Designing a minibinder for an acidic ferredoxin surface

How can a pair of helices grip a surface of strands and loops crowded with carboxylates? Charged side chains and exposed backbone groups are comfortable in water, so a binder must repay them for any water it displaces. Our target is the ferredoxin subunit of nitrite reductase and ring-hydroxylating dioxygenase from Halobacteria, or possibly one domain of it.

Target sequence: MDGTRLTTVETVHENRSWLFTVRDQYGEPDEAILVPCEEGVEAWINRCTHEAQRLDTGRGVAMRDGQLICPKHGSMFDSCSGYCDNGEAADTTLPAVDVTVEDGVVYLTDDGFSFASEGEIDDEDEDDGPSSTSHIGF

The 66-residue starting minibinder, our first lead: QLSRAEMRRIIVAMLRFVRRQLRRAERALQQARQQGNQQAAEQAERDLAFYRQLKRFLRRIQYALQ

Predicted structure:
Amino acid sequence: MDGTRLTTVETVHENRSWLFTVRDQYGEPDEAILVPCEEGVEAWINRCTHEAQRLDTGRGVAMRDGQLICPKHGSMFDSCSGYCDNGEAADTTLPAVDVTVEDGVVYLTDDGFSFASEGEIDDEDEDDGPSSTSHIGF
Amino acid sequence: QLSRAEMRRIIVAMLRFVRRQLRRAERALQQARQQGNQQAAEQAERDLAFYRQLKRFLRRIQYALQ
């Protein structure tokens, strides 16, 4: 299987979510989450579509009946499709991160991203330029 | 003609079907490898490739409907 190994389906189901950091094609870090979808998993960018509120704030994602719950306004996104059909984020979809599963192992297979680290963005991941590294507040 | 909301719901239903096919193909691949059945393994790999591409395509349509 081509792609970076992330974790296992079992780990995602046990923890309800798995937070990790990716870098886009410009080197900018972003957070993503793996969440259960039926017996499998799906990956989404860790931001509510309305106001960019983190879905997993570092303590896991609030979930009910297969729905991810934004902690700020309570918009609910289907864990399998990323679609929200109600509330202030209605008719929007979480940006997907392509992952694939082989033999219970989850791999990052999205050409738009590279794996940076497990967990949330850390300070070393926020900069990709020399002039930016001379400043505080990234 | 369907509304944007109806089209989005259809795409979600199609994505659900594709996810089921992906899980079915994954199980078929695992079984074929355990049995040493190379022909079944190759078929399952083709199915996985097809449905992964279809999933990616449907997600692009979903975003275009936003």

Every structure and effect on binding here is a prediction model's estimate, and none has been measured. All changes are made in the binder, each time to the current lead.

1. Tell me whether the Arg59Val variant gains or loses affinity. Arg59 sits in helix 2, with unknown partners because the starting design cannot be placed reliably on the target. Prediction: it loses affinity. Placement stays uncertain, so no contact explains the loss, although giving up positive charge may be costly against an acidic protein. Arg59 stays.

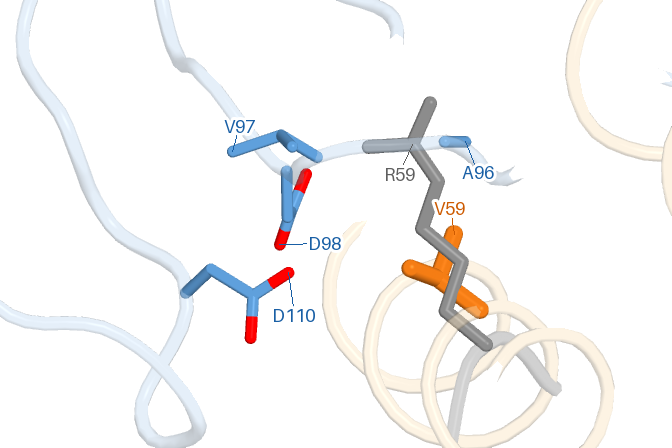
Arg59Val near target Ala96, Val97 and Asp98, with the old binder laid onto the new pose, the old side chain gray, the new one orange and target residues blue. Dashes in these pictures mark polar contacts in a single prediction; the text follows the consensus of the predictions, so the two can differ.

2. Would Val12Thr, in helix 1, be a gain or a loss for binding? We cannot yet say what Val12 touches. Prediction: a loss. Threonine trades a methyl group for a hydroxyl, so perhaps this position prefers a nonpolar side chain, but there is no dependable pose to confirm that. We keep valine.

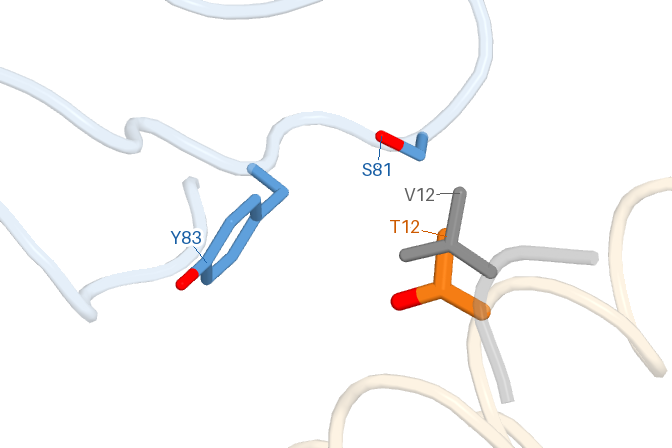
Val12Thr beside target Ser81 and Tyr83.

3. Is a variant with Arg8Pro and Glu26Arg worse at binding than the current lead? Both positions lie in helix 1, their contacts still unresolved. Prediction: yes, it is worse. The binder again finds no clear position. Proline lacks the backbone NH that a helix uses and is a plausible culprit, but we cannot separate the two changes. Both are dropped.

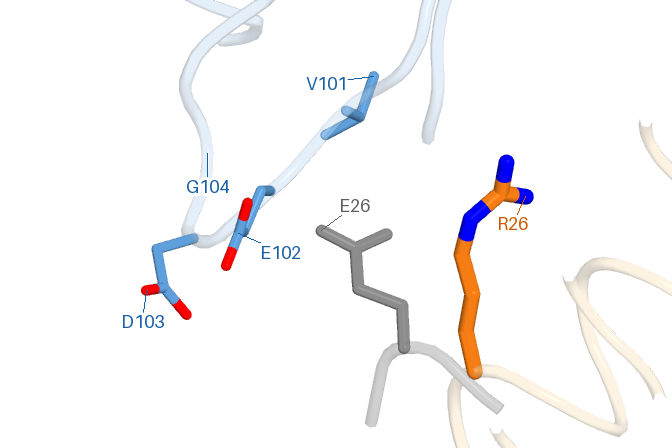
Glu26Arg near target Val101, Glu102 and Asp103.

4. Does Arg27Trp, at another helix 1 position with no established partner, make the association less stable? Prediction: yes, it becomes less stable. Replacing a flexible cation with a bulky aromatic ring may sacrifice electrostatic attraction, though the docking is too uncertain to tell. Arg27 remains.

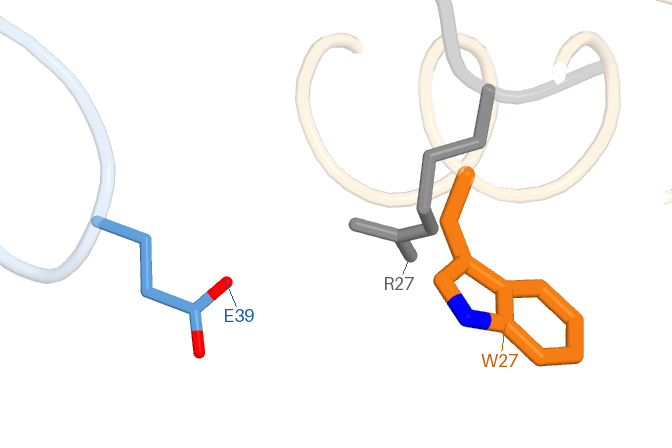
Arg27Trp beside target Glu39.

5. How would Lys55Arg change the interaction? The lysine, in helix 2, has no contacts we can trust. Prediction: it would strengthen it. A credible pose now appears, with Arg55 hydrogen bonding to the backbone of target Val99. Charge is unchanged, so the likely advantage is the reach of arginine and its flat array of donors, well suited to a strand's exposed carbonyl. This becomes the current lead.

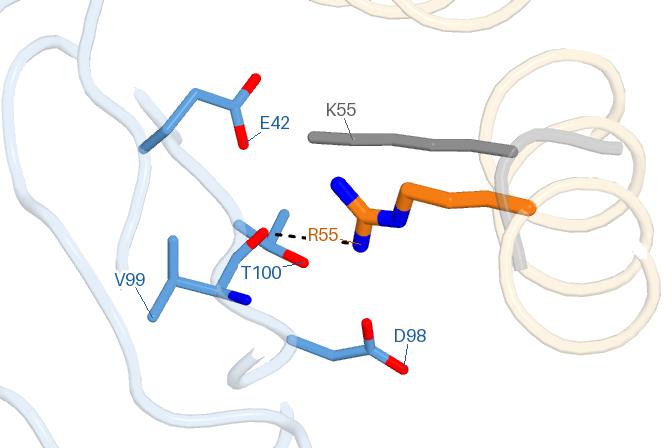
Lys55Arg among target Glu42, Asp98, Val99 and Thr100.

6. Does affinity rise or fall with Arg52His and Gln62Phe, both in helix 2? Arg52 rests against target Thr100, while Gln62 touches and hydrogen bonds to target Thr93. Prediction: it falls sharply. The binder can no longer be placed reliably. Histidine is shorter than arginine, and phenylalanine cannot replace the amide's hydrogen bond, so either could be responsible. We keep neither.

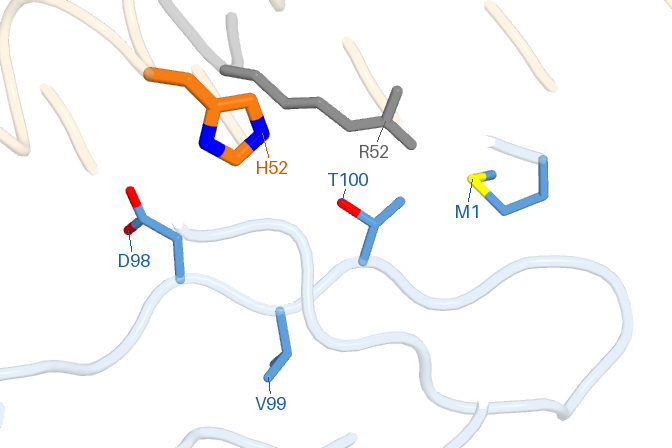
Arg52His near target Asp98, Val99 and Thr100.

7. Would Gln30Ser be a gain or a loss? Gln30, late in helix 1, only grazes target Asp103. Prediction: a gain. Serine also just brushes Asp103, so the contacts leave the improvement unexplained. A short polar side chain may simply be easier to accommodate at this edge. Ser30 joins Arg55 in the current lead.

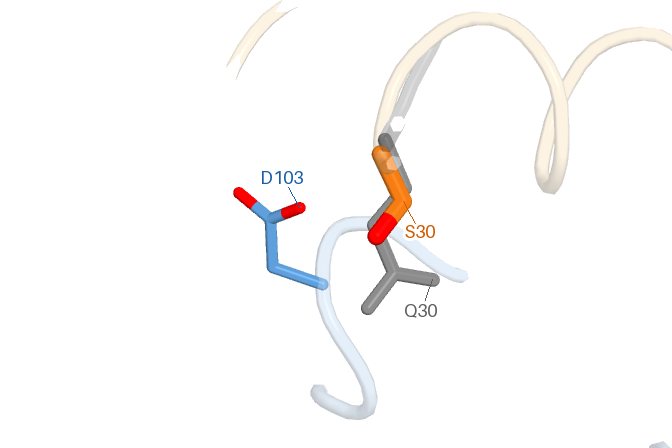
Gln30Ser beside target Asp103.

8. Is the Arg19His variant worse at binding than the current lead? Arg19, midway along helix 1, lies against target Cys80 and hydrogen bonds to its backbone. Prediction: yes, far worse. The pose shifts, and His19 meets target Cys37 and Glu42 while bonding to the Val41 backbone. Binder Arg8 and Leu15 gain contacts, but Arg23 loses its bond to the target Cys37 backbone and its salt bridge to Glu42, and binder Arg52 loses a bond to target Thr100. These losses may outweigh the gains, and the lead stands.

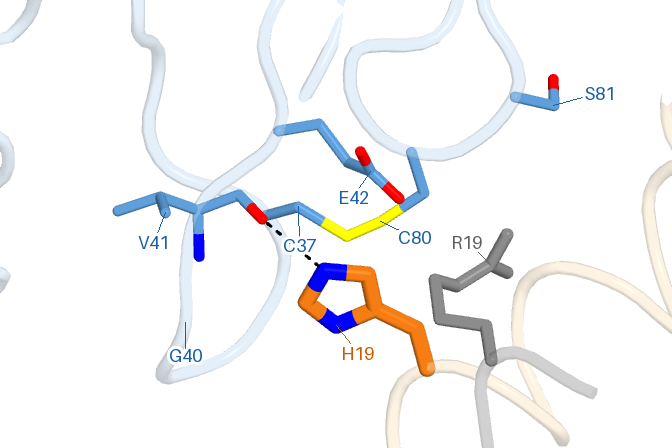
Arg19His among target Cys37, Val41, Glu42 and Cys80.

9. Does Gln31Glu make the association less stable? This helix 1 glutamine has no persistent contact with the target. Prediction: no, stability is about the same. Glutamate finds no partner either, and its charge is probably too far from the acidic surface to matter. We retain Gln31.

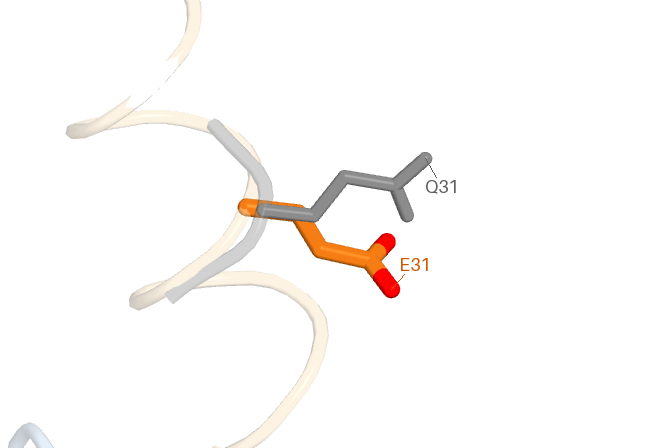
Gln31Glu, with no target residue near enough to draw.

10. How would Met7Gln together with Arg19His change the interaction? In helix 1, Met7 makes no lasting target contact, while Arg19 holds target Cys80. Prediction: they would weaken it greatly. Gln7 stays unengaged, and His19 touches target Cys37, Glu42 and Cys80, hydrogen bonding to Glu42. The pose shifts, costing binder Arg23 and Arg52 the same bonds as in variant 8, which suggests that Gln7 offers no remedy. Both changes are discarded.

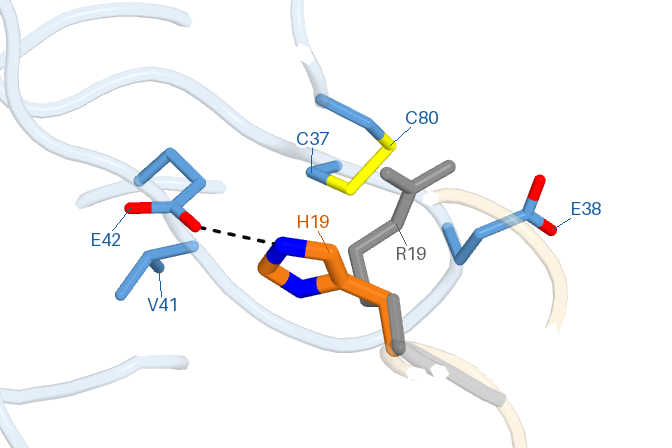
Arg19His near target Cys37, Glu42 and Cys80, with the old binder laid onto the new pose.

11. Tell me whether Ile10Met with Leu22Ile gains or loses affinity. Both original helix 1 residues lack a regular target partner. Prediction: neither; affinity is essentially unchanged. The replacements also stay off the target and preserve nonpolar character, which may explain the tolerance, even though binder Arg23, Glu26 and Arg52 shed contacts. The current lead stays.

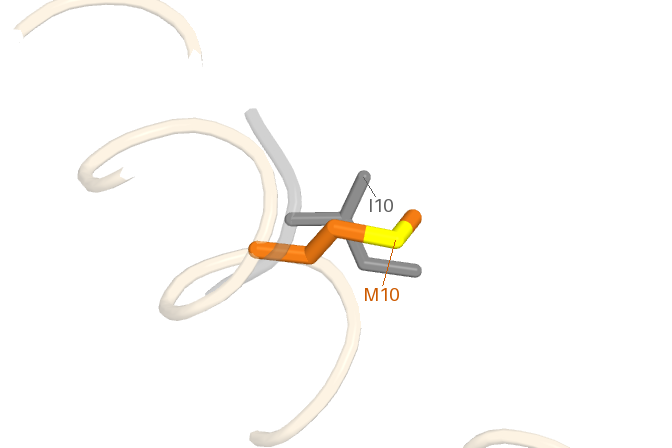
Ile10Met, with no target residue within drawing range.

12. Would Arg55His be a gain or a loss for binding? In the current lead, Arg55 forms a salt bridge with target Asp98 and bonds to the Val99 backbone. Prediction: a large loss. No reliable pose survives. Histidine is short and mostly neutral, and since lysine also does worse here, the position seems to need arginine's geometry as well as its charge. We keep Arg55.

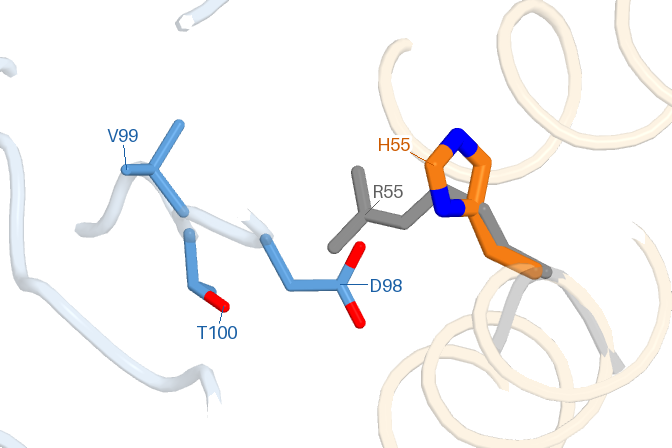
Arg55His near target Asp98, Val99 and Thr100, with the variant laid onto the earlier design's pose.

13. Do Glu26Gln and Gln62Leu make the association less stable? Glu26 in helix 1 leans on target Val101, and Gln62 in helix 2 on target Thr93. Prediction: yes, much less stable. The binder's placement becomes uncertain again. Both variants with a nonpolar residue at 62 fare badly, hinting that the amide matters, but each carries a second change that could be to blame. Neither change is carried forward.

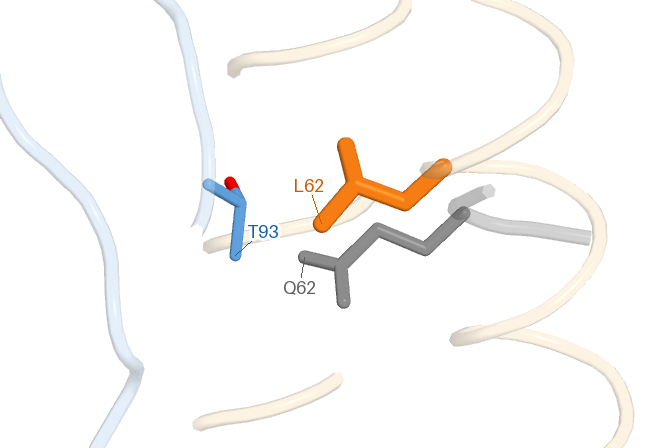
Gln62Leu beside target Thr93.

14. How would Arg19His paired with Arg23Val change the interaction? Arg19 bonds to the target Cys80 backbone, while Arg23, one turn along, bonds to the target Cys37 backbone and pairs with Glu42. Prediction: they would strengthen it greatly. In a shifted pose, His19 hydrogen bonds to both former partners of Arg23 and nestles against target Gly40 and Val41, while Val23 skims Gly40. Binder Arg8 reaches target Tyr83 and Asp91, and binder Val12 reaches Ser81, although Arg52 loses its bond to target Thr100 and Arg55 its bridge to Asp98. Only Val23 distinguishes this from variant 8, so histidine probably pays off once a bulky arginine no longer competes for the same site. Arg23Val alone is untested, and the pair enters the current lead together.

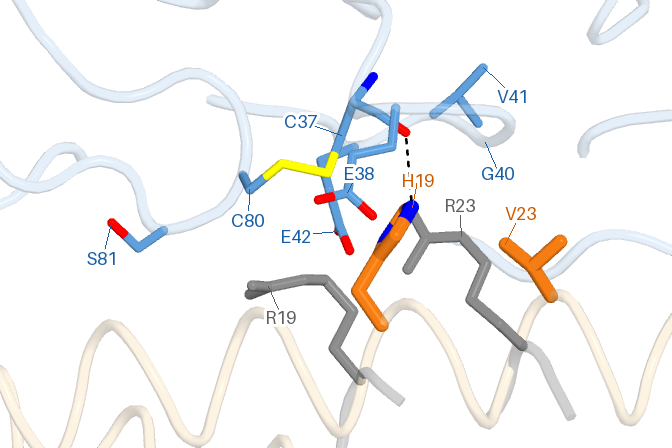
Arg19His and Arg23Val among target Cys37, Gly40, Val41, Glu42 and Cys80.

15. How would Leu22Ile alone affect the interaction now? Leu22 still has no consistent contact with the target. Prediction: it likely wouldn't change it. Isoleucine is similarly nonpolar and equally uninvolved. Binder Glu26 gains a bond to the target Val101 backbone and binder Ser30 settles against Asp103, while His19 slips off target Val41, apparently with little net effect. Leucine stays.

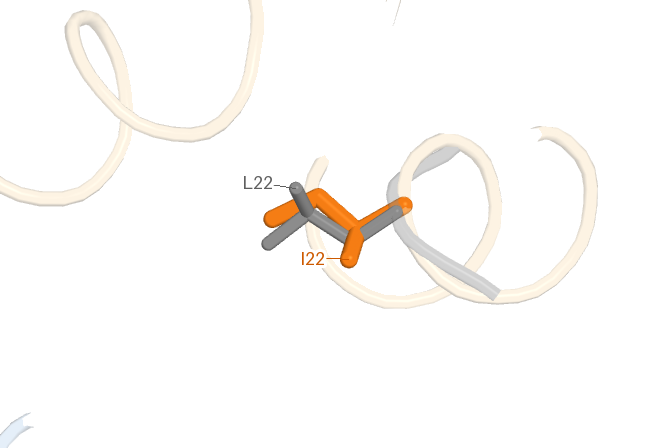
Leu22Ile, with no target residue close enough to show.

16. Tell me whether Arg8Phe with Leu48Ala gains or loses affinity. Arg8 lies against target Tyr83 and Asp91, forming a salt bridge with the latter, while Leu48 in helix 2 has no steady partner on the target. Prediction: it gains affinity. Phe8 keeps both neighbours without the salt bridge, Ala48 stays off the interface, and His19 loses touch with target Val41. An aromatic ring beside Tyr83 may repay the lost charge pair, but neither change is tested alone. Both are kept.

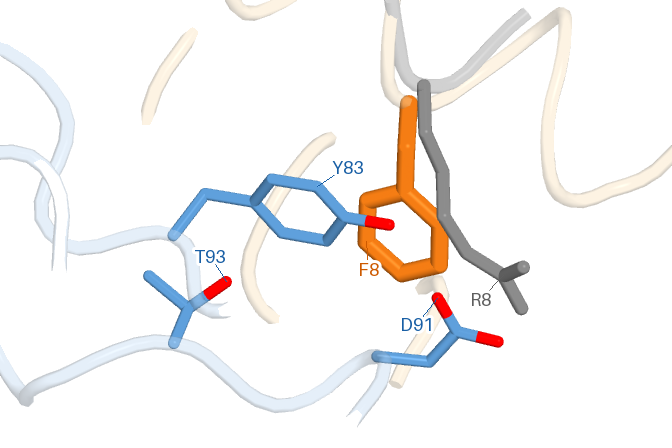
Arg8Phe near target Tyr83, Asp91 and Thr93.

Variant 16 is the best design overall and is predicted to bind far better than the start, with a confidently modelled interface. It carries Arg8Phe, Arg19His, Arg23Val, Gln30Ser, Leu48Ala and Lys55Arg.

Final sequence: QLSRAEMFRIIVAMLRFVHRQLVRAERALSQARQQGNQQAAEQAERDAAFYRQLRRFLRRIQYALQ

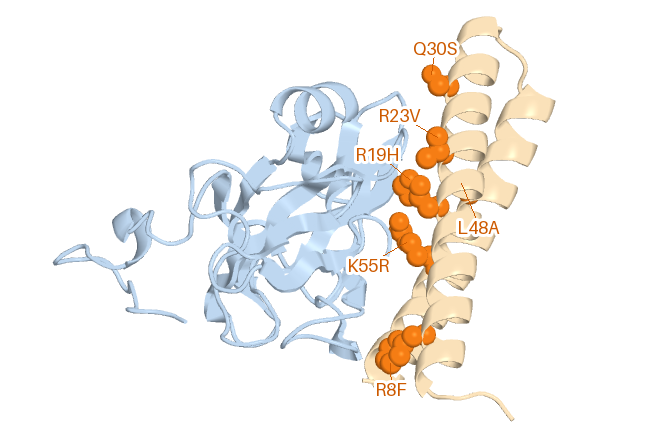
The whole final complex, with the target pale blue, the binder pale orange and side chains that differ from the start as orange spheres.

So what does this target want? The predictions most clearly favor side chains that engage its backbone and a carboxylate together. Arginine at binder position 55 bonds to the target Val99 backbone and, in the final model, pairs with Glu42. Histidine at 19 bonds to the target Cys37 backbone and Glu42, and is favored when accompanied by valine at 23.

Around these, the model places arginines opposite acids: binder Arg16 and Arg20 meet target Glu38, Arg27 meets Glu39, Arg33 meets Glu102, and Arg56 and Arg59 meet Asp98. Of those arginines, only 27 and 59 are tested. Nonpolar Phe8, Val12 and Leu15 cover the target's Ser81 and Tyr83 patch, a small Ser30 bonds to target Asp103, and Gln62 offers its amide to the target Ser81 backbone.

The predictions argue against replacing the arginine at 55, pairing His19 with Arg23, putting threonine at 12, or trading the charge at 27 or 59 for a nonpolar group. More tentatively, they disfavor proline at 8 and hydrophobic residues at 62. Modest changes at 10, 22 and 31, away from the interface, are expected to do little for binding.